# Side-chain substitutions in a minibinder against an HxlR family regulator

The target was a DNA-binding HxlR family transcriptional regulator from Actinomycetes.

Target sequence: MSDERRPGRQVSVNEVLARAGDVREAFDTIANTWSLLILLALRGGTLRYNELKRTVGGVSERRLSQTLKMLERDGVVDRKLVRSIPSHVEYSLTPTGEVVVDSLGELLTTIIGFSPQVAAARRRYDEKQTQAQENPEQSA

Starting binder sequence: SAEDEEFWQLQLLKLFVAVWRGDEAGARAALEELERRLPDDPRVRYKRELYDENGGSLVEWARRLRERRAQ

Predicted complex (target, then binder):
């Protein structure tokens, strides 16, 4: 039980906005394509840096290193220096990271399952926009 | 090309989700789509190598990886 939530303490609008900013920053780190691919690859187990780069495929060294640092900073990925010479660094999911990846996997499964419906909806929308442009007087 | 990279990323996401779920048919389908669209891509050839080395299954590749790393 934390004493930080004592009765009668008011939470300012600035404190609420700061917490929302932290949540948004973590979400932006996790929800980009490279982060998703890295997290899903690590769901399979602990990987060395070069194994991870090869498993994800197409990510630059700079992007991979930056993304791993951000995920480590957010407590989602563990980095373990196994040996300095020759360099051997391993990456794995933290317990928090495992929960996050499981939730992301379920969401991605749902999105993938809706792909045909999304495509159909987009086609209907685009057809209505094309018809409106071709016949403005009738669309009025 | 930019369209090839977008296709690679989409199919790779599908592949990893299928592997994560133990969905053999889904994993095979994603690999086959990559091979149809990007037959000369070294990244795709590597995924085929993993598939072949693990009894025709990327799900089995992931299972073996988890068991190896857990020890």
């Amino acid at each position: 039980m934390s004493d930080e939530r004592r009765p009668g303490r008011q939470v300012s609008v600035n404190e609420v906005l700061a917490r929302a900013g932290d949540v948004r920053e973590a979400f932006d780190t996790i929800a980009n394509t490279w982060s998703l691919l890295i997290l899903l690859a690590l769901r399979g187990g602990t990987l060395r840096y070069n194994e991870l780069k090869r498993t994800v495929g197409g990510v630059s060294e700079r992007r991979l290193s930056q993304t791993l640092k951000m995920l480590e900073r957010d407590g989602v990925v563990d980095r373990k220096l196994v040996r300095s010479i020759p360099s051997h660094v391993e990456y794995s999911l933290t317990p928090t990271g495992e929960v996050v990846v499981d939730s992301l996997g379920e969401l991605l499964t749902t999105i993938i399952g809706f792909s045909p419906q999304v495509a159909a909806a987009r086609r209907r929308y685009d057809e209505k926009q094309t018809q409106a442009q071709e016949n403005p007087e009738q669309s009025a | 090309s930019a369209e090839d990279e977008e296709f690679w990323q989409l199919q790779l996401l599908k592949l990893f989700v299928a592997v994560w779920r133990g969905d053999e048919a889904g994993a095979r389908a994603a690999l086959e789509e990559l091979e149809r669209r990007l037959p000369d891509d070294p990244r795709v050839r590597y995924k085929r190598e993993l598939y072949d080395e693990n009894g025709g299954s990327l799900v089995e590749w992931a299972r073996r990886l988890r068991e190896r790393r857990a020890q």

All structures and binding effects described here were computed, and none is an experimental finding.

## L15→Q, K47→H and L58→F

In this binder, L15→Q, K47→H and L58→F boosted predicted binding, and the mutant became the parent, the design on which further substitutions were made. In helix 3, H47 kept the lysine's hydrogen bond to the backbone of target T55 and also packed against that residue, which may have helped. Positions 15 and 58 made no steady target contact. Elsewhere, binder L13 gained contact with target L108, while binder R66 lost a backbone hydrogen bond to target G44.

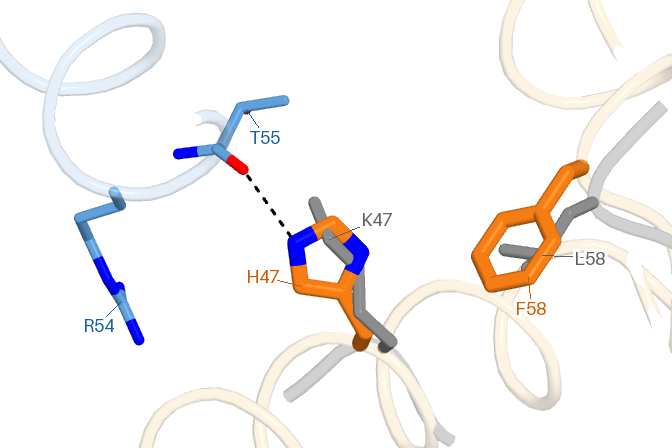
K47→H and L58→F with target R54 and T55, showing old side chains in gray, new ones in orange and target residues in blue. Here and below, any dashes link polar atoms that lie close in one sampled model; the discussion ignores those that don't recur across predictions.

## E5→D, K14→I and R69→N

Judged against the parent, E5→D, K14→I and R69→N conferred essentially no change in predicted binding and were not kept. Position 5 stayed clear of the target, I14 touched target I112 as lysine had, and N69 preserved the packing and hydrogen bond with target T46. Neither positive charge appeared essential.

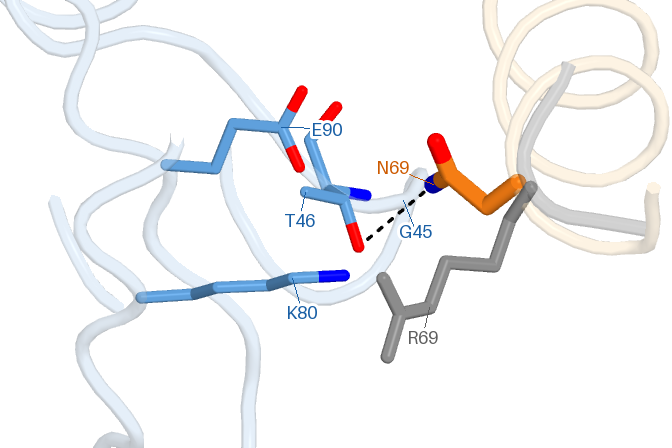
R69→N with target G45, T46, K80 and E90.

## W8→F, L13→Y and W20→Y

In the W8→F, L13→Y, W20→Y mutant, modelled binding was far weaker than in the parent, and no reliable pose emerged. In the parent's helix 1, W8 hydrogen-bonded to the backbone of target G57, L13 lay against target L37 and L108, and W20 hydrogen-bonded to target D102. Phenylalanine lacks a side-chain donor, and tyrosine may have fitted the other sites poorly.

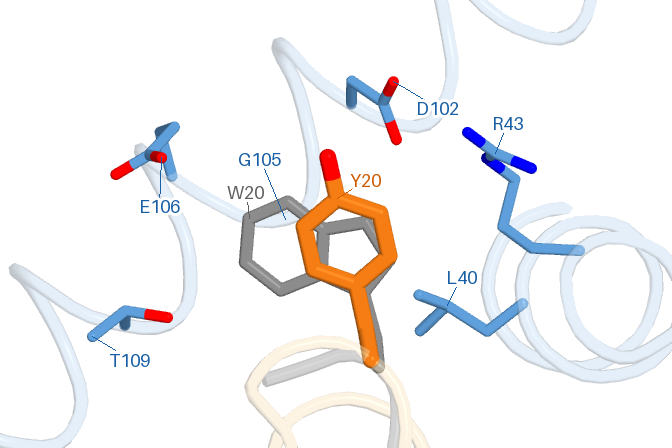
W20→Y, laid onto the parent's pose, with target L40, D102, G105 and E106.

## K14→R, R43→L and Y46→H

With K14→R, R43→L and Y46→H, predicted binding was far worse than the parent's. Binder K14 had touched target I112, while R43 and Y46 in helix 3 had rested on target G57 and R54. The shorter helix 3 replacements may have left this edge unsupported, but the mutant's pose was too uncertain to tell.

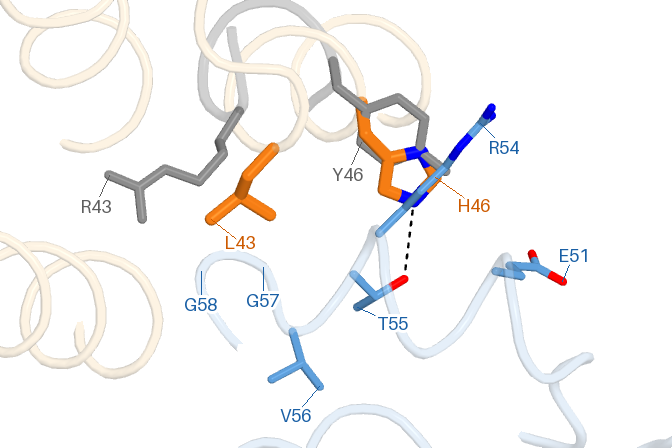
R43→L and Y46→H with target R54, T55 and G57.

## Q9→H, L12→H and R21→Y

For the Q9→H, L12→H, R21→Y mutant, predicted affinity declined sharply, with no dependable placement on the target. Binder Q9 had contacted target T33 and W34, and R21 had reached target T109. Binder L12 had packed against target L37 and V56, a nonpolar site that probably suited a polar ring poorly.

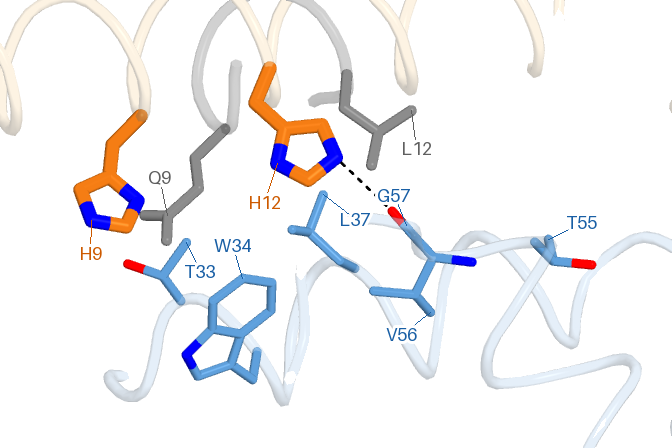
L12→H and Q9→H with target T33, W34, L37 and V56.

## Q11→H, Y46→R and H47→F

When Q11→H, Y46→R and H47→F were made, expected binding was much poorer and the pose uncertain. Binder Q11 had made no steady contact. Arginine at 46 would bring a like charge toward target R54, and phenylalanine at 47 could not supply a side-chain hydrogen bond to target T55. Either could have contributed.

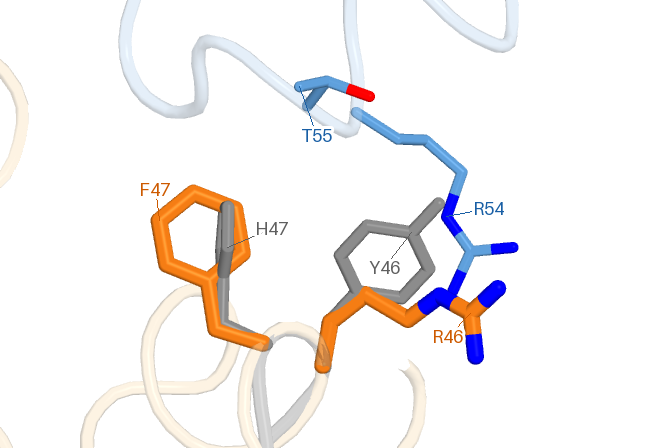
Y46→R and H47→F, laid onto the parent's pose, with target R54 and T55.

## E5→D and F16→L

In this binder, E5→D and F16→L increased predicted binding, giving a new parent. D5 remained off the interface. In helix 1, F16 had touched target L37, L40, A41 and T55; L16 kept only the two leucines, while neighbouring V17 gained contact with target L40. The smaller side chain may have let the helix settle better, although its effect was not isolated.

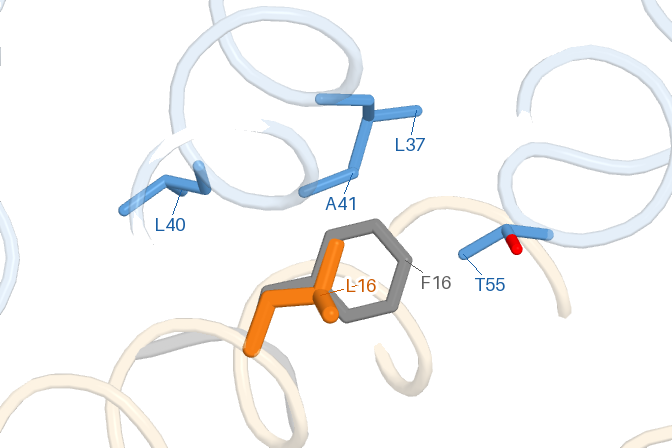
F16→L with target L37, L40, A41 and T55.

## Q9→Y, R21→Q and R66→L

Against the parent, Q9→Y, R21→Q and R66→L conferred greatly diminished predicted binding and no credible pose. Tyrosine may have crowded target T33 and W34, where Q9 had sat. Binder R21 had touched target T109, and R66 had bonded to target G44 through its backbone, which leucine could in principle also do.

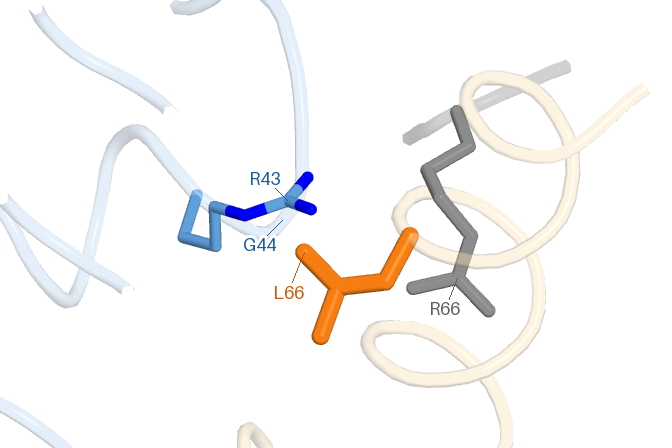
R66→L, laid onto the parent's pose, with target R43 and G44.

## L16→Y, R43→A and L65→N

In the L16→Y, R43→A, L65→N mutant, computed binding was far weaker, and the arrangement of the complex was unresolved. Tyrosine would bring a hydroxyl toward nonpolar target L37 and L40. Alanine would shorten the reach toward target G57, and asparagine would replace the helix 4 leucine covering target G44, G45 and L47.

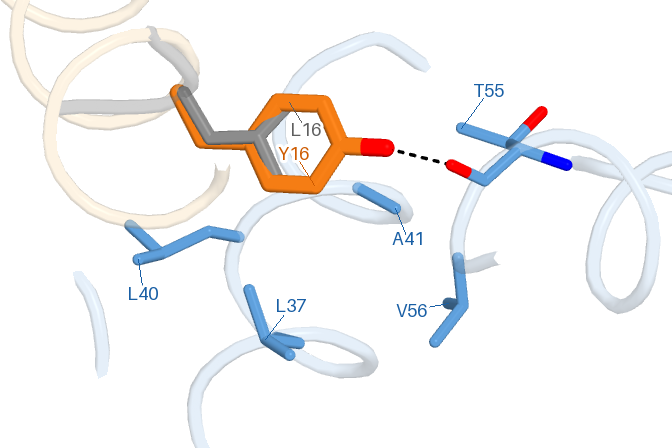
L16→Y with target L37, L40 and A41.

## L16→F, R21→A and A62→Q

With L16→F, R21→A and A62→Q, predicted binding about equalled that of the parent, which was retained. F16 regained target A41 and T55, and Q62 packed on target G44, which alanine had only grazed. Binder W20 picked up target L40. However, A21 no longer reached target T109, and binder K14 and V17 lost target I112 and L40, respectively. Gains and losses may have cancelled.

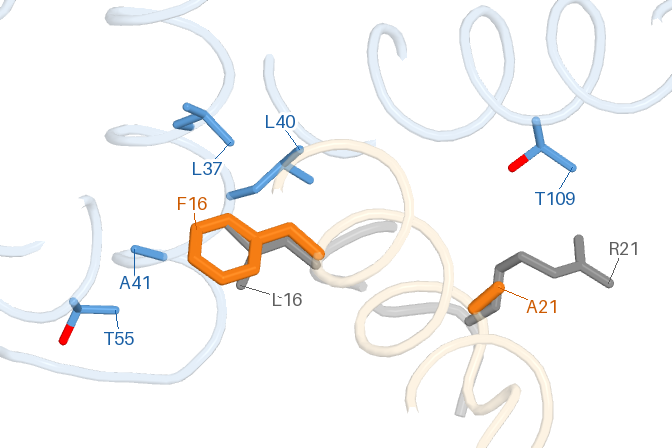
L16→F and R21→A with target L37, L40, A41, T55 and T109.

## E33→A, L50→I and R69→G

For the E33→A, L50→I, R69→G mutant, predicted affinity improved, and it became the parent. Positions 33 and 50 had no steady target contact before or after. Near the end of helix 4, G69 gave up arginine's salt bridge to target E98 and only brushed target T46, while binder A62 came to rest on target G44. These contacts did not readily explain the gain.

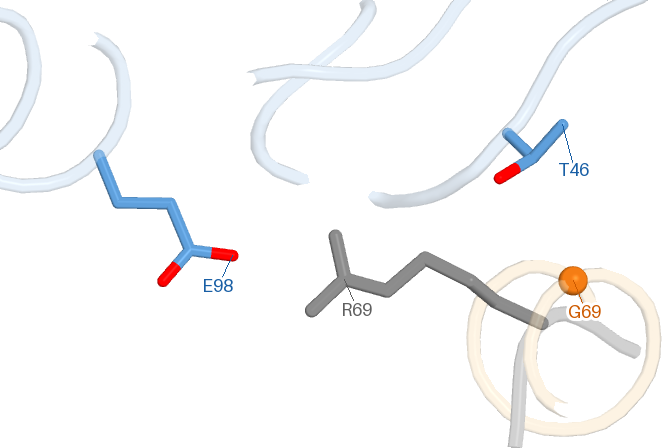
R69→G with target T46 and E98.

## W8→L, L16→Y and W20→H

When W8→L, L16→Y and W20→H were made, expected binding was far poorer, without a trustworthy pose. Binder W8 had packed on target V56 and G57 and hydrogen-bonded to their backbone, while W20 had spanned target D102, G105 and E106. Smaller residues probably covered these surfaces less well, and Y16 again brought a hydroxyl to a nonpolar site.

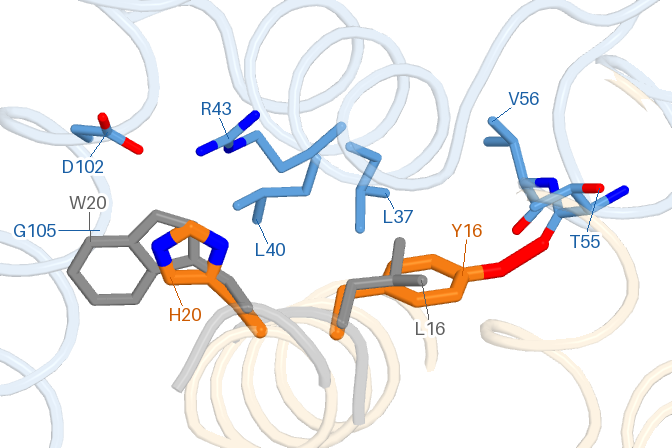
L16→Y and W20→H with target L37, L40, D102 and G105.

## L13→K and R66→K

In this binder, L13→K and R66→K greatly reduced predicted binding. K13 kept leucine's contacts with target L37 and L108 and added L36, but placing a charge among leucines was probably costly. K66 touched target G44 without the former hydrogen bond and lay near the like charge of target R43. Binder V17 also lost target I112. A new salt bridge from binder R21 to target E106 did not compensate.

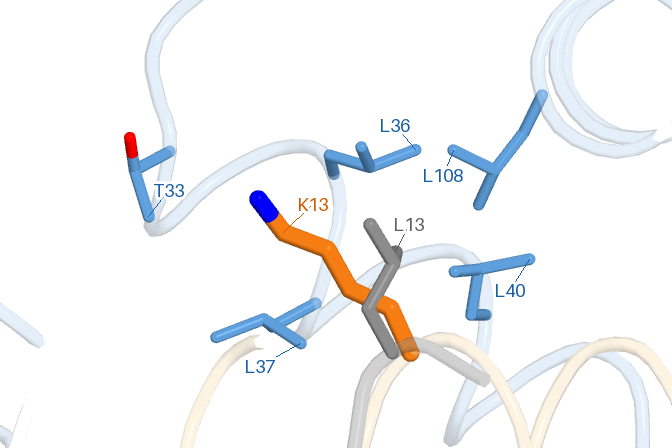
L13→K with target L36, L37 and L108.

## W8→F, L16→F and L65→A

Relative to the parent, W8→F, L16→F and L65→A conferred much weaker predicted binding. F8 kept only its packing on target G57, losing the hydrogen bonding, and A65 scarcely reached the target's G44–T46 loop. F16 added target T55, but binder Y46 and W61 lost it, and V17 lost target L40. Since F16 had been tolerated earlier, positions 8 and 65 were the likelier causes.

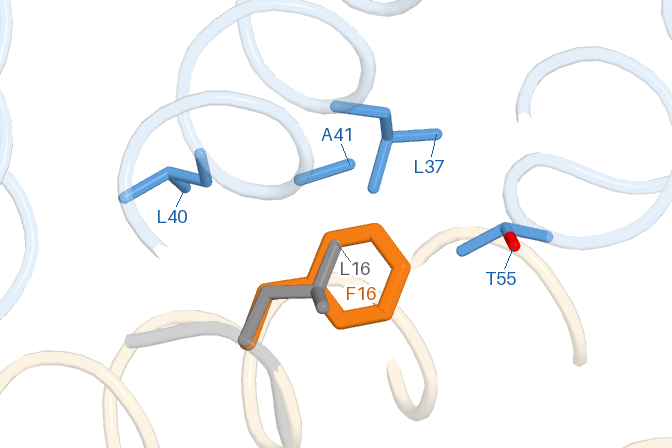
L16→F with target L37, L40, A41 and T55.

## Y46→T, L65→I and R68→N

In the Y46→T, L65→I, R68→N mutant, modelled binding was far weaker than in the parent. T46 of the binder kept target R54 but lost T55. I65 preserved leucine's contacts and added target T46, although binder A62 lost target G44. N68 forfeited both a salt bridge to target E51 and a hydrogen bond to the backbone of target T46, plausibly the main cost. A new salt bridge between binder E49 and target R54 was not enough.

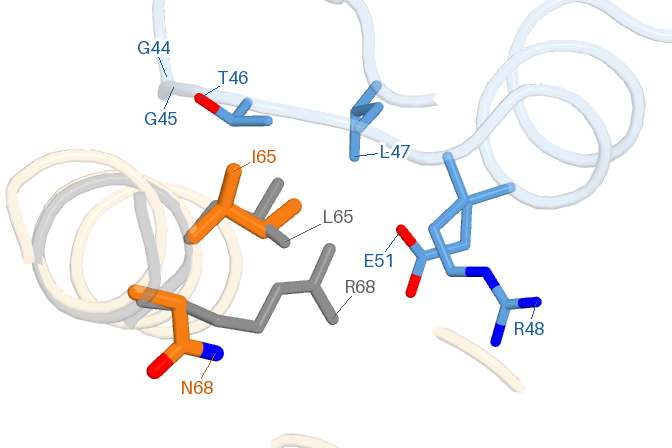
L65→I and R68→N with target G44, T46, L47 and E51.

## V17→E, R21→L and Y46→W

With V17→E, R21→L and Y46→W, predicted binding was much worse, and no convincing pose was found. Binder V17 had nestled against target L40, L108 and I112, where a carboxylate would probably be unfavorable. The effects of leucine near target T109 and a larger ring near target R54 and T55 could not be separated.

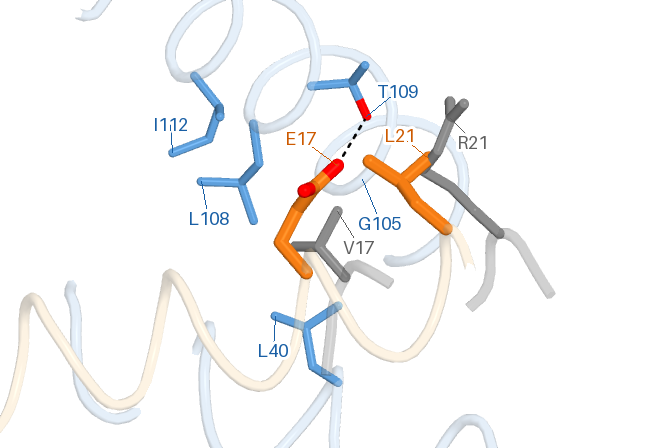
V17→E and R21→L with target L40, L108, T109 and I112.

## L12→E, L16→I and G69→A

For the L12→E, L16→I, G69→A mutant, predicted affinity fell steeply and the pose was indeterminate. Glutamate would put a charge against target L37 and V56, the most evident liability. Isoleucine's branching may also have altered the fit against target L37, L40 and A41, whereas binder G69 had hardly touched the target.

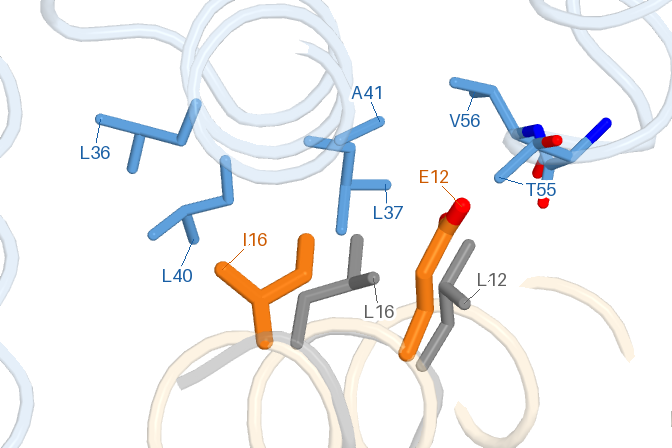
L12→E and L16→I, laid onto the parent's pose, with target L37, L40, A41 and V56.

## The resulting design

The best design carried E5→D, L15→Q, F16→L, E33→A, K47→H, L50→I, L58→F and R69→G. It had a confidently modelled interface and was predicted to bind far better than the starting binder.

Final binder sequence: SAEDDEFWQLQLLKQLVAVWRGDEAGARAALEALERRLPDDPRVRYHREIYDENGGSFVEWARRLRERGAQ

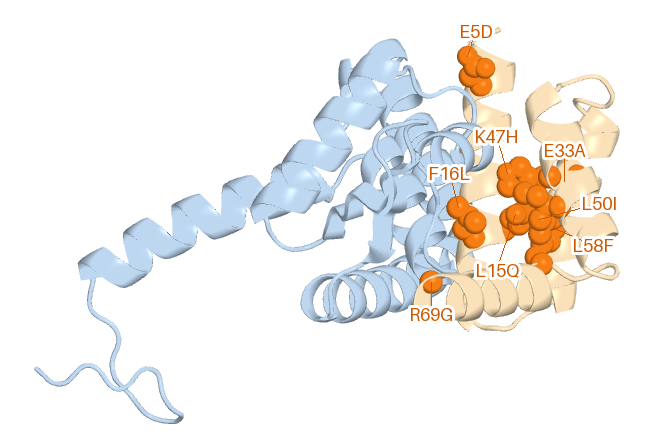
The final complex, with the target pale blue, the binder pale orange and side chains differing from the start as orange spheres.

## What the predictions favored

Because substitutions came in groups, these preferences are inferences. The predictions favored aliphatic residues at binder positions 12, 13, 16 and 17, against target L37, L40, V56, L108 and I112, with phenylalanine also tolerated at 16. Flanking them, W8 and W20 combined broad packing with hydrogen bonds to the target's V56–G57 backbone and D102.

In helices 3 and 4, the favored residues were Y46 against target R54 and T55, a hydrogen-bonding H47 beside target T55, a sizeable nonpolar residue at 65 over the target's G44–L47 loop, and R68 paired with target E51. Binder positions 14, 21 and 69 appeared more permissive.

The predictions argued against charged or polar groups in the nonpolar centre, smaller replacements for either interface tryptophan, and shortening binder Y46, L65 or R68. New salt bridges at the rim did not offset such changes.